Designing a nanobody against Treponema pallidum ribosomal protein uS9

Target, small ribosomal subunit protein uS9: MKNLGIGTGRRKTAVARVCIRMGNGNVTVNRRDVGAYFPTAEQLRRVREPLFATANERRYDVIVNVYGGGLDGQAGACAHGIARALVRADASNQASLRAGGLLTRDSRMVERKKYGQRGARRRFQFSKR

Starting nanobody, numbered sequentially along the chain: DVQLVESGGGLVQPGGSLRLSCAYSGSKYSIDIVDWYRQAPGKERELVAGIARHRDTGADSTNYADSVKGRFTISRDSAKNTVYLQMNSLKPEDTAVYYCNAWEDKGDYDEEYWGQGTQVTVSS

Co-folded model of the target and the binder:
């Protein structure tokens, strides 16, 4: 089965290798169901966020390999990689993913130091300014 | 065009060792993720080990299948564009064709490449 989209995701030191195929909404991470891999609801929601943002929860199967970092970083890397893979599978996904900040690279870590994290973002702003 | 050439396979007795090499060439972009997969006859292709380079720090992180942890070690020599899989304490169930898989990060999108495979046979 050919991949409809692939994408590398990155968050802190975590890297995610994401493949998207036609399917029924199954998401696996390191050969485990995403719910079994990520212990917290926050991490799971983070990973699934790009699928929700594009209304693609049941259209695709998503296969992820993750490397390095902790579970929070890995969840972010997964989300980033899934978002990039979704754009490759269907370019019309780009607008909603960009609006949700889901296509942002690791540059947020570096930019956070320079600007003090005031990019007027939803969650970032909530924690500081 | 990215080319992947696996080497180092062969016949070895149980308990023996082999080192596989995956040399990649022809890339104009970063090859950050390189994985080894294997496929035994009648089985699905499965991840054995992978190595991913963090783009900003240059640090490598690894990922291993549970069945090979402690026995196999993946490493990268960036100067030679080569990833190695050191396989120790080999068992008959490690018998398979081993494939190198690499992802080229082209900035806007990624491309995936596979080698042709190298046979590893563990038998008395």

All structures and binding changes here come from computation, not experiment.

1. Q: What does p.Ile33Tyr/p.Asp35Val/p.Arg53Asp/p.His54Glu do to the starting nanobody? A: It brings a predicted loss, so the start remains the working design. In CDR1, Val35 cannot make Asp35's salt bridge to target Arg17 or its hydrogen bond to target Tyr67, and Tyr33 loses Ile33's contact with that tyrosine. In CDR2, Asp53 retains a backbone hydrogen bond, but Glu54 drops the bond to target Lys12. The pose shifts, and a weaker hold on Tyr67 may be the cost.

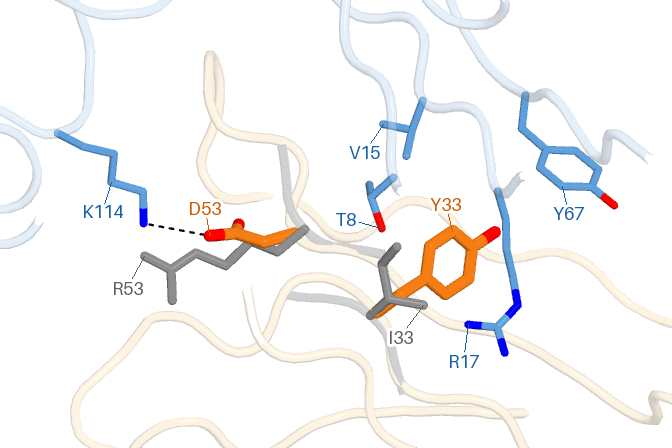
Swaps p.Ile33Tyr/p.Arg53Asp near target Val15, Arg17 and Tyr67, with the old binder overlaid on the new pose (old side chains gray, new orange, target blue). Only one of the repeated predictions is pictured each time, with dashes for its possible hydrogen bonds; the description keeps to bonds found in a majority of the models.

2. Q: How does p.Asp105Phe/p.Asp108Asn fare in CDR3? A: The predicted loss is large, with no reliable pose. Binder Asp105 had formed salt bridges with target Arg10 and Arg84, while Asp108 only grazed Arg84. Removing two negative charges beside these arginines plausibly weakens the attraction.

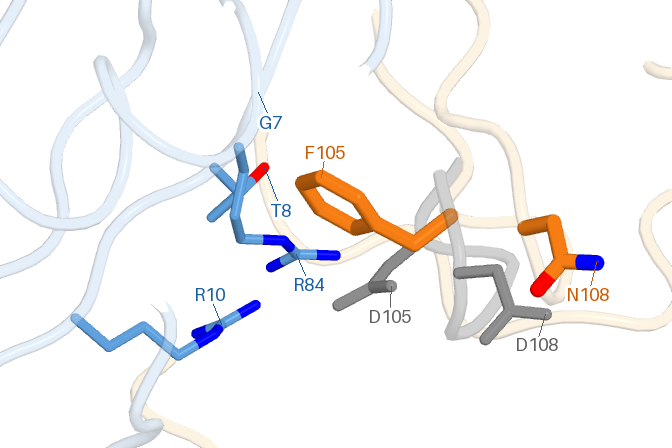
Swaps p.Asp105Phe/p.Asp108Asn on the earlier pose, near target Arg10 and Arg84.

3. Q: What follows from p.Asp32Ser/p.Asp56Lys? A: A predicted gain, and this becomes the working design. Binder Ser32 merely brushes target Thr8 and Arg10, where Asp32 had a salt bridge to Arg10. Binder position 56 makes no lasting contact either way, and binder Asp105 loses both its bridges. The contacts do not explain the gain.

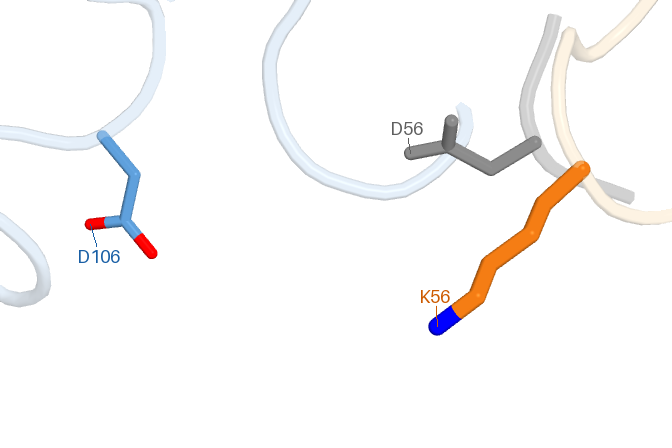
Swap p.Asp56Lys, shown with target Asp106.

4. Q: And p.Arg55Trp/p.Tyr109Phe? A: This variant suffers a large predicted loss. Binder Trp55 lies against target Arg10 and Asp106, ending Arg55's like-charge encounter with Arg10, and Phe109 rests on target Arg88 as Tyr109 did. However, binder Arg53 loses its backbone hydrogen bond to Arg10, and Asp110 leaves target Ile6. The bulky indole may disturb its neighbours, though neither swap is tested alone.

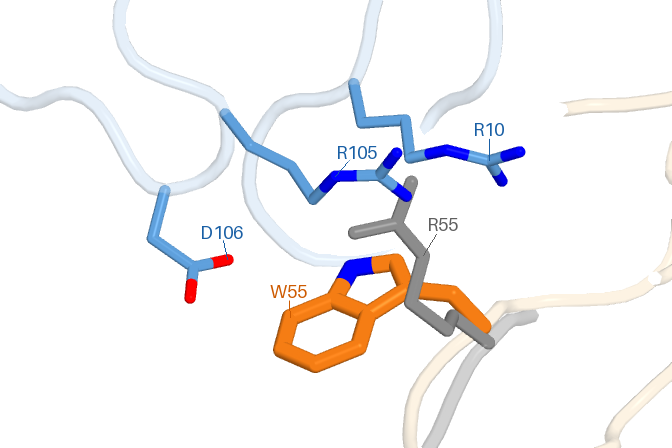
Swap p.Arg55Trp near target Arg10, Arg105 and Asp106.

5. Q: Where does p.Ser32Asp/p.Arg55Tyr/p.Trp103Asp lead? A: To a large predicted loss. Binder Asp32 regains its bridge to target Arg10, and Tyr55 moves to target Arg105. Binder Asp103 bonds with target Thr8 and Arg17 but gives up Trp103's broad contact with Ile6, Gly7 and Cys19. The pose shifts, pulling binder Ile33 off target Arg17 and Tyr67. New salt bridges seem a poor substitute for this packing.

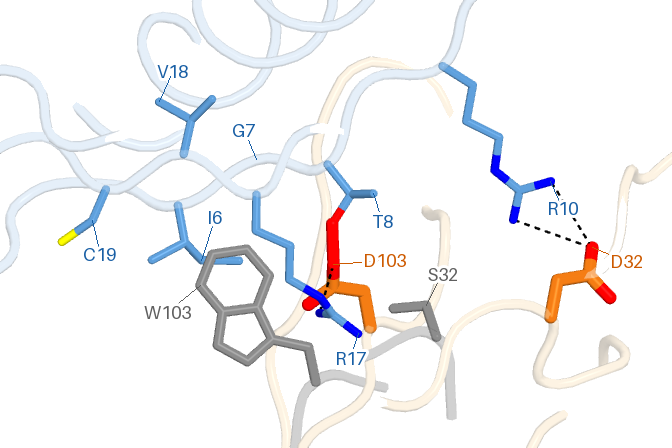
Swaps p.Trp103Asp/p.Ser32Asp near target Ile6, Thr8, Arg10 and Arg17.

6. Q: How does CDR3 respond to p.Trp103Tyr/p.Asp108Tyr/p.Asp110Tyr/p.Glu112Gln? A: With a large predicted loss and no dependable pose. Binder Asp110 had hydrogen-bonded to target Thr8 and paired with Arg84, while Glu112 had paired with target Arg17. Neutral replacements cannot form those salt bridges. Trp103's ring and the peripheral charge of Asp108 go too, so the cause may be shared.

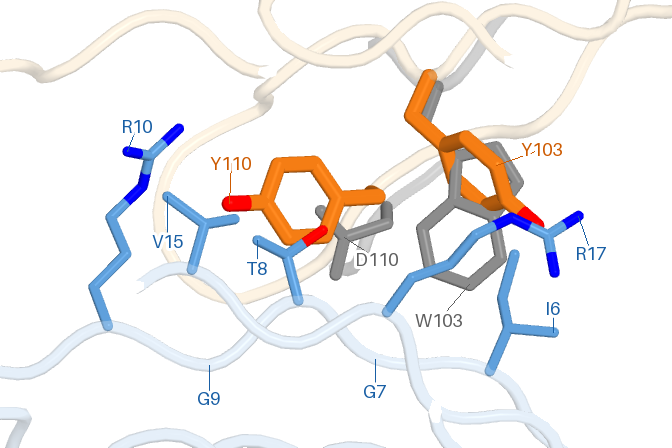
Swaps p.Asp110Tyr/p.Trp103Tyr on the earlier pose, near target Ile6, Thr8 and Arg17.

7. Q: What about p.Ser32Leu/p.Ile33Arg in CDR1? A: A large loss is predicted, and the pose becomes uncertain. Binder Ser32 had little contact, but Ile33 nestled against target Val15, Arg17 and Tyr67. An arginine there would bring positive charge to a partly nonpolar patch beside another arginine, a likely mismatch.

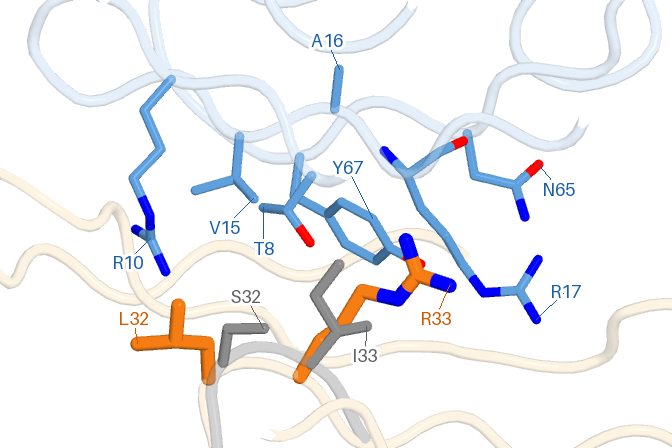
Swaps p.Ile33Arg/p.Ser32Leu on the earlier pose, near target Val15, Arg17 and Tyr67.

8. Q: What comes of p.Ile33Glu/p.Asp35Trp/p.Trp103Tyr? A: Another large predicted loss, without a trustworthy pose. All three original binder residues touched target Arg17. Glu33 could in principle pair with it, but isoleucine's nonpolar surface is gone, Trp35 cannot reproduce Asp35's salt bridge, and Tyr103 offers a smaller ring. Together they probably dismantle the pocket around that arginine.

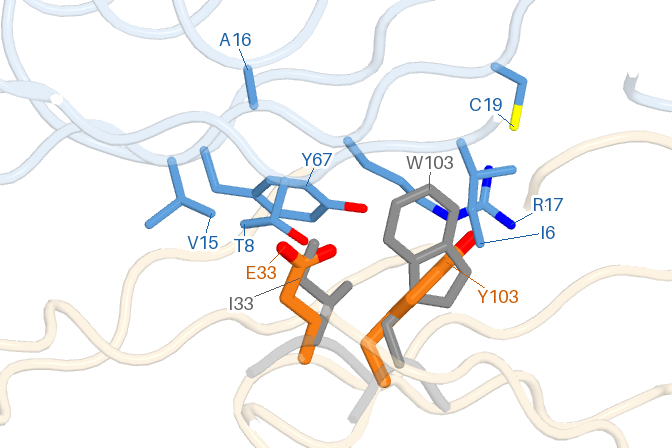
Swaps p.Trp103Tyr/p.Ile33Glu on the earlier pose, near target Ile6, Val15, Arg17 and Tyr67.

9. Q: What happens with p.Ala52Pro/p.Glu112Arg? A: The variant shows a large predicted loss and cannot be placed with confidence. Binder Ala52 had sat against target Val15 and Tyr67, and proline may distort CDR2 there. Arg112 replaces Glu112's attraction to target Arg17 with likely repulsion. Either could be responsible.

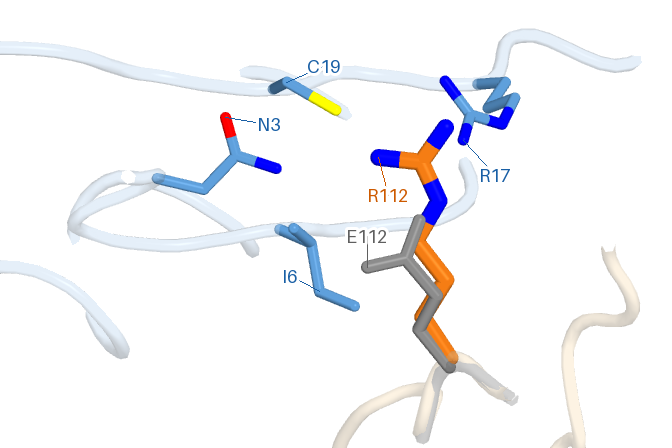
Swap p.Glu112Arg on the earlier pose, near target Asn3, Ile6 and Arg17.

10. Q: How does p.Ser32Tyr/p.His54Arg/p.Arg55Lys/p.Tyr109Arg compare? A: It gives a large predicted loss. Binder Tyr32 and Lys55 hardly reach target Arg10. Arg54 still touches target Thr13 but lacks His54's hydrogen bond to the Lys12 backbone. Where binder Tyr109 lay on target Arg88, Arg109 sets like charges together. Extra positive charge probably suits this basic surface poorly.

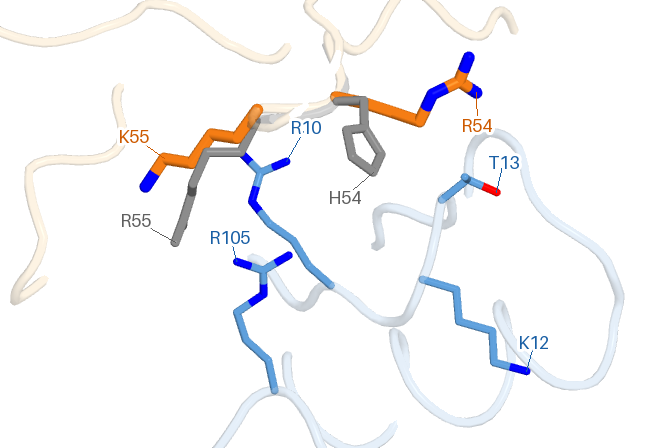
Swaps p.His54Arg/p.Arg55Lys near target Arg10, Lys12 and Thr13.

11. Q: What is the effect of p.Gly50Ala/p.Asn101Pro/p.Gly107Met? A: The prediction is a large loss, with no settled pose. Binder Gly50 had skimmed target Tyr67, Asn101 had hydrogen-bonded to target Arg17, and Gly107's backbone had bonded to target Arg84. Proline cannot supply asparagine's side-chain bond, and replacing glycines may crowd the site or restrict the backbone.

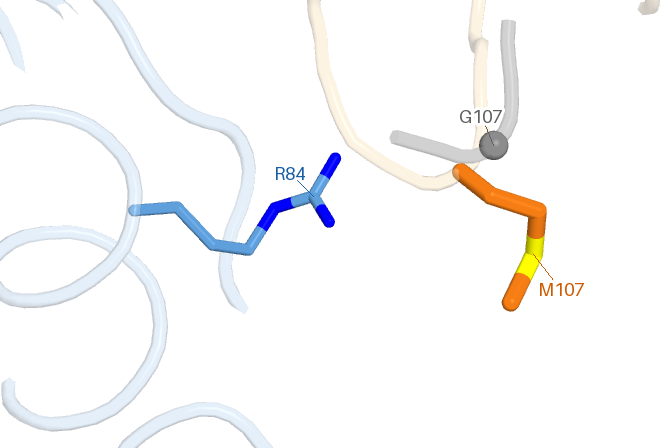
Swap p.Gly107Met on the earlier pose, beside target Arg84.

12. Q: And p.Ser32Asp/p.His54Gln/p.Trp103Phe/p.Glu111Lys? A: This yields a predicted gain and is carried forward as the working design. Binder Asp32 restores the bridge to target Arg10. Gln54 touches target Thr13 without His54's bond to Lys12, Phe103 keeps contact with target Ile6 and Arg17, and Lys111, like Glu111, stays peripheral. Binder Tyr37 and Glu112 add hydrogen bonds to target Asn65 and Asn3, respectively. The new polar contacts may offset the smaller ring, but no single swap can be credited.

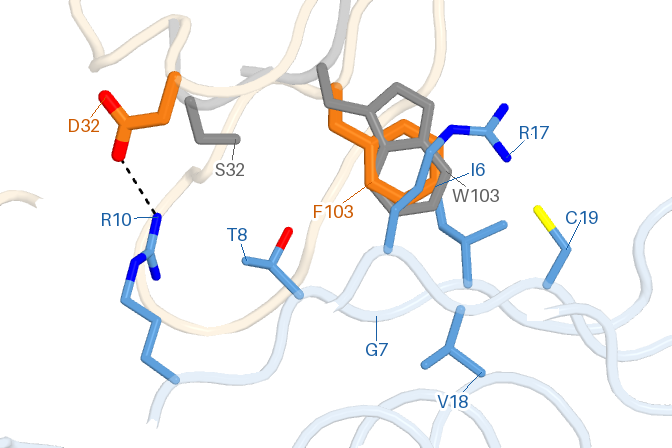
Swaps p.Trp103Phe/p.Ser32Asp near target Ile6, Arg10 and Arg17.

13. Q: What does p.Gly50Lys/p.Ile51Leu/p.Arg53Leu/p.Gly107Gln produce? A: A large predicted loss, leaving the pose in doubt. The three original CDR2 residues only brushed target Tyr67 or Val15, while binder Gly107 bonded through its backbone to target Arg84. The same two glycines are replaced as in variant 11, suggesting that at least one matters for space or loop shape.

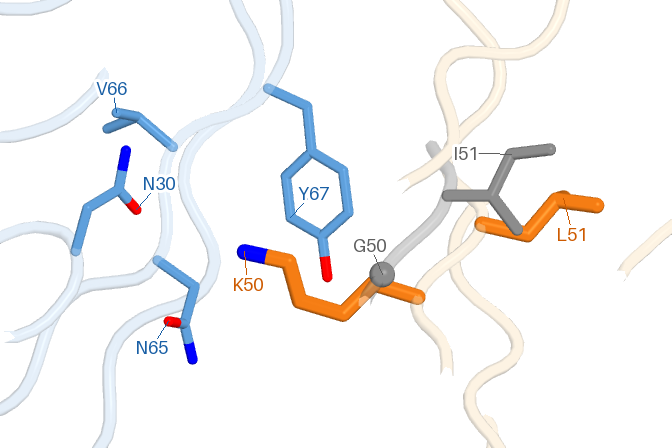
Swaps p.Gly50Lys/p.Ile51Leu near target Asn30, Asn65 and Tyr67.

14. Q: How does p.Phe103Gln/p.Asp105Lys turn out? A: It too incurs a large predicted loss, and no convincing pose emerges. Binder Gln103 lacks the ring that lay against target Ile6 and Arg17. In the working design, binder Asp105 bridges target Arg10 and Arg84, both of which a lysine would be expected to repel.

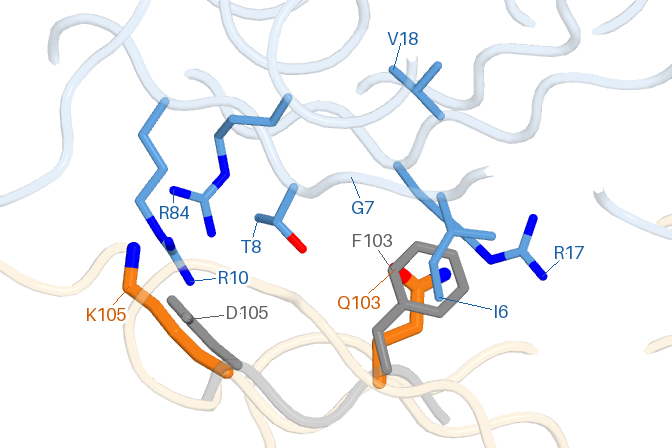
Swaps p.Phe103Gln/p.Asp105Lys on the earlier pose, near target Ile6, Arg10, Arg17 and Arg84.

15. Q: What results from p.Asp32Ser/p.Arg53Phe/p.Phe103Trp? A: There is a predicted gain, making this the working design. Binder Ser32 gives up the bridge to target Arg10, but Trp103 extends the ring's coverage to target Gly7, Val18 and Cys19. Where binder Arg53 just grazed target Val15, Phe53 bonds through its backbone to Arg10. Binder Gln54 also bonds to Arg10, while Arg55 withdraws from it. Broader packing and less repulsion may both help.

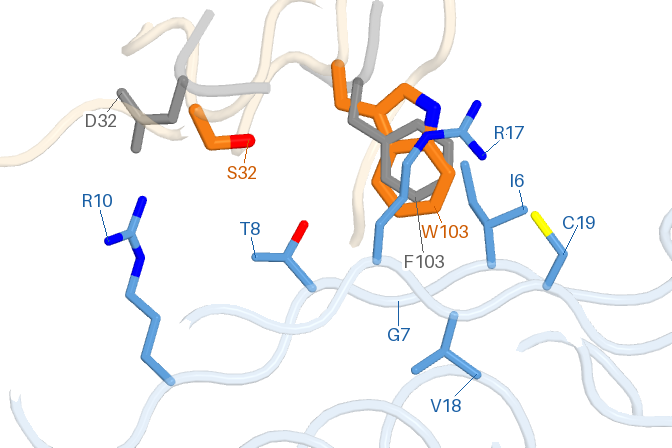
Swaps p.Phe103Trp/p.Asp32Ser near target Ile6, Gly7, Arg10, Arg17 and Cys19.

Variant 15 is the best overall, with a confidently modelled interface and a large predicted gain over the start. It carries p.Asp32Ser/p.Arg53Phe/p.His54Gln/p.Asp56Lys/p.Glu111Lys.

Final nanobody: DVQLVESGGGLVQPGGSLRLSCAYSGSKYSISIVDWYRQAPGKERELVAGIAFQRKTGADSTNYADSVKGRFTISRDSAKNTVYLQMNSLKPEDTAVYYCNAWEDKGDYDKEYWGQGTQVTVSS

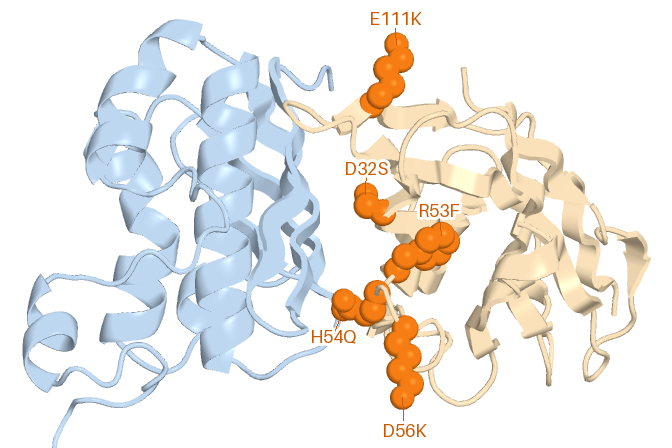
The final complex, with the target pale blue, the binder pale orange and side chains that differ from the start as orange spheres.

The predictions favor a binder that pairs the target's arginines with acidic or polar groups and covers its exposed strands with nonpolar ones. Target Arg17 is central, met by binder Asp35, Glu112, Tyr37 and Asn101. Target Arg84 takes binder Asp105, Asp110 and the Gly107 backbone, while target Arg88 supports the ring of Tyr109. Binder Ile33 and Ala52 cover target Val15 and Tyr67, aided at Tyr67 by framework Ser61 and Asn63. Binder position 103 favors tryptophan or phenylalanine over target Ile6 and Arg17. Target Arg10 accepts hydrogen bonds from CDR2 partners without needing a salt bridge from binder position 32, where both serine and aspartate appear in gains.

Because the swaps always come in groups, these preferences are inferences. The predictions argue against stripping acids from binder positions 35, 105, 110 and 112, placing new positive charges beside target arginines, charging position 33, removing the ring at 103, introducing prolines at 52 or 101, and replacing Gly50 and Gly107 together.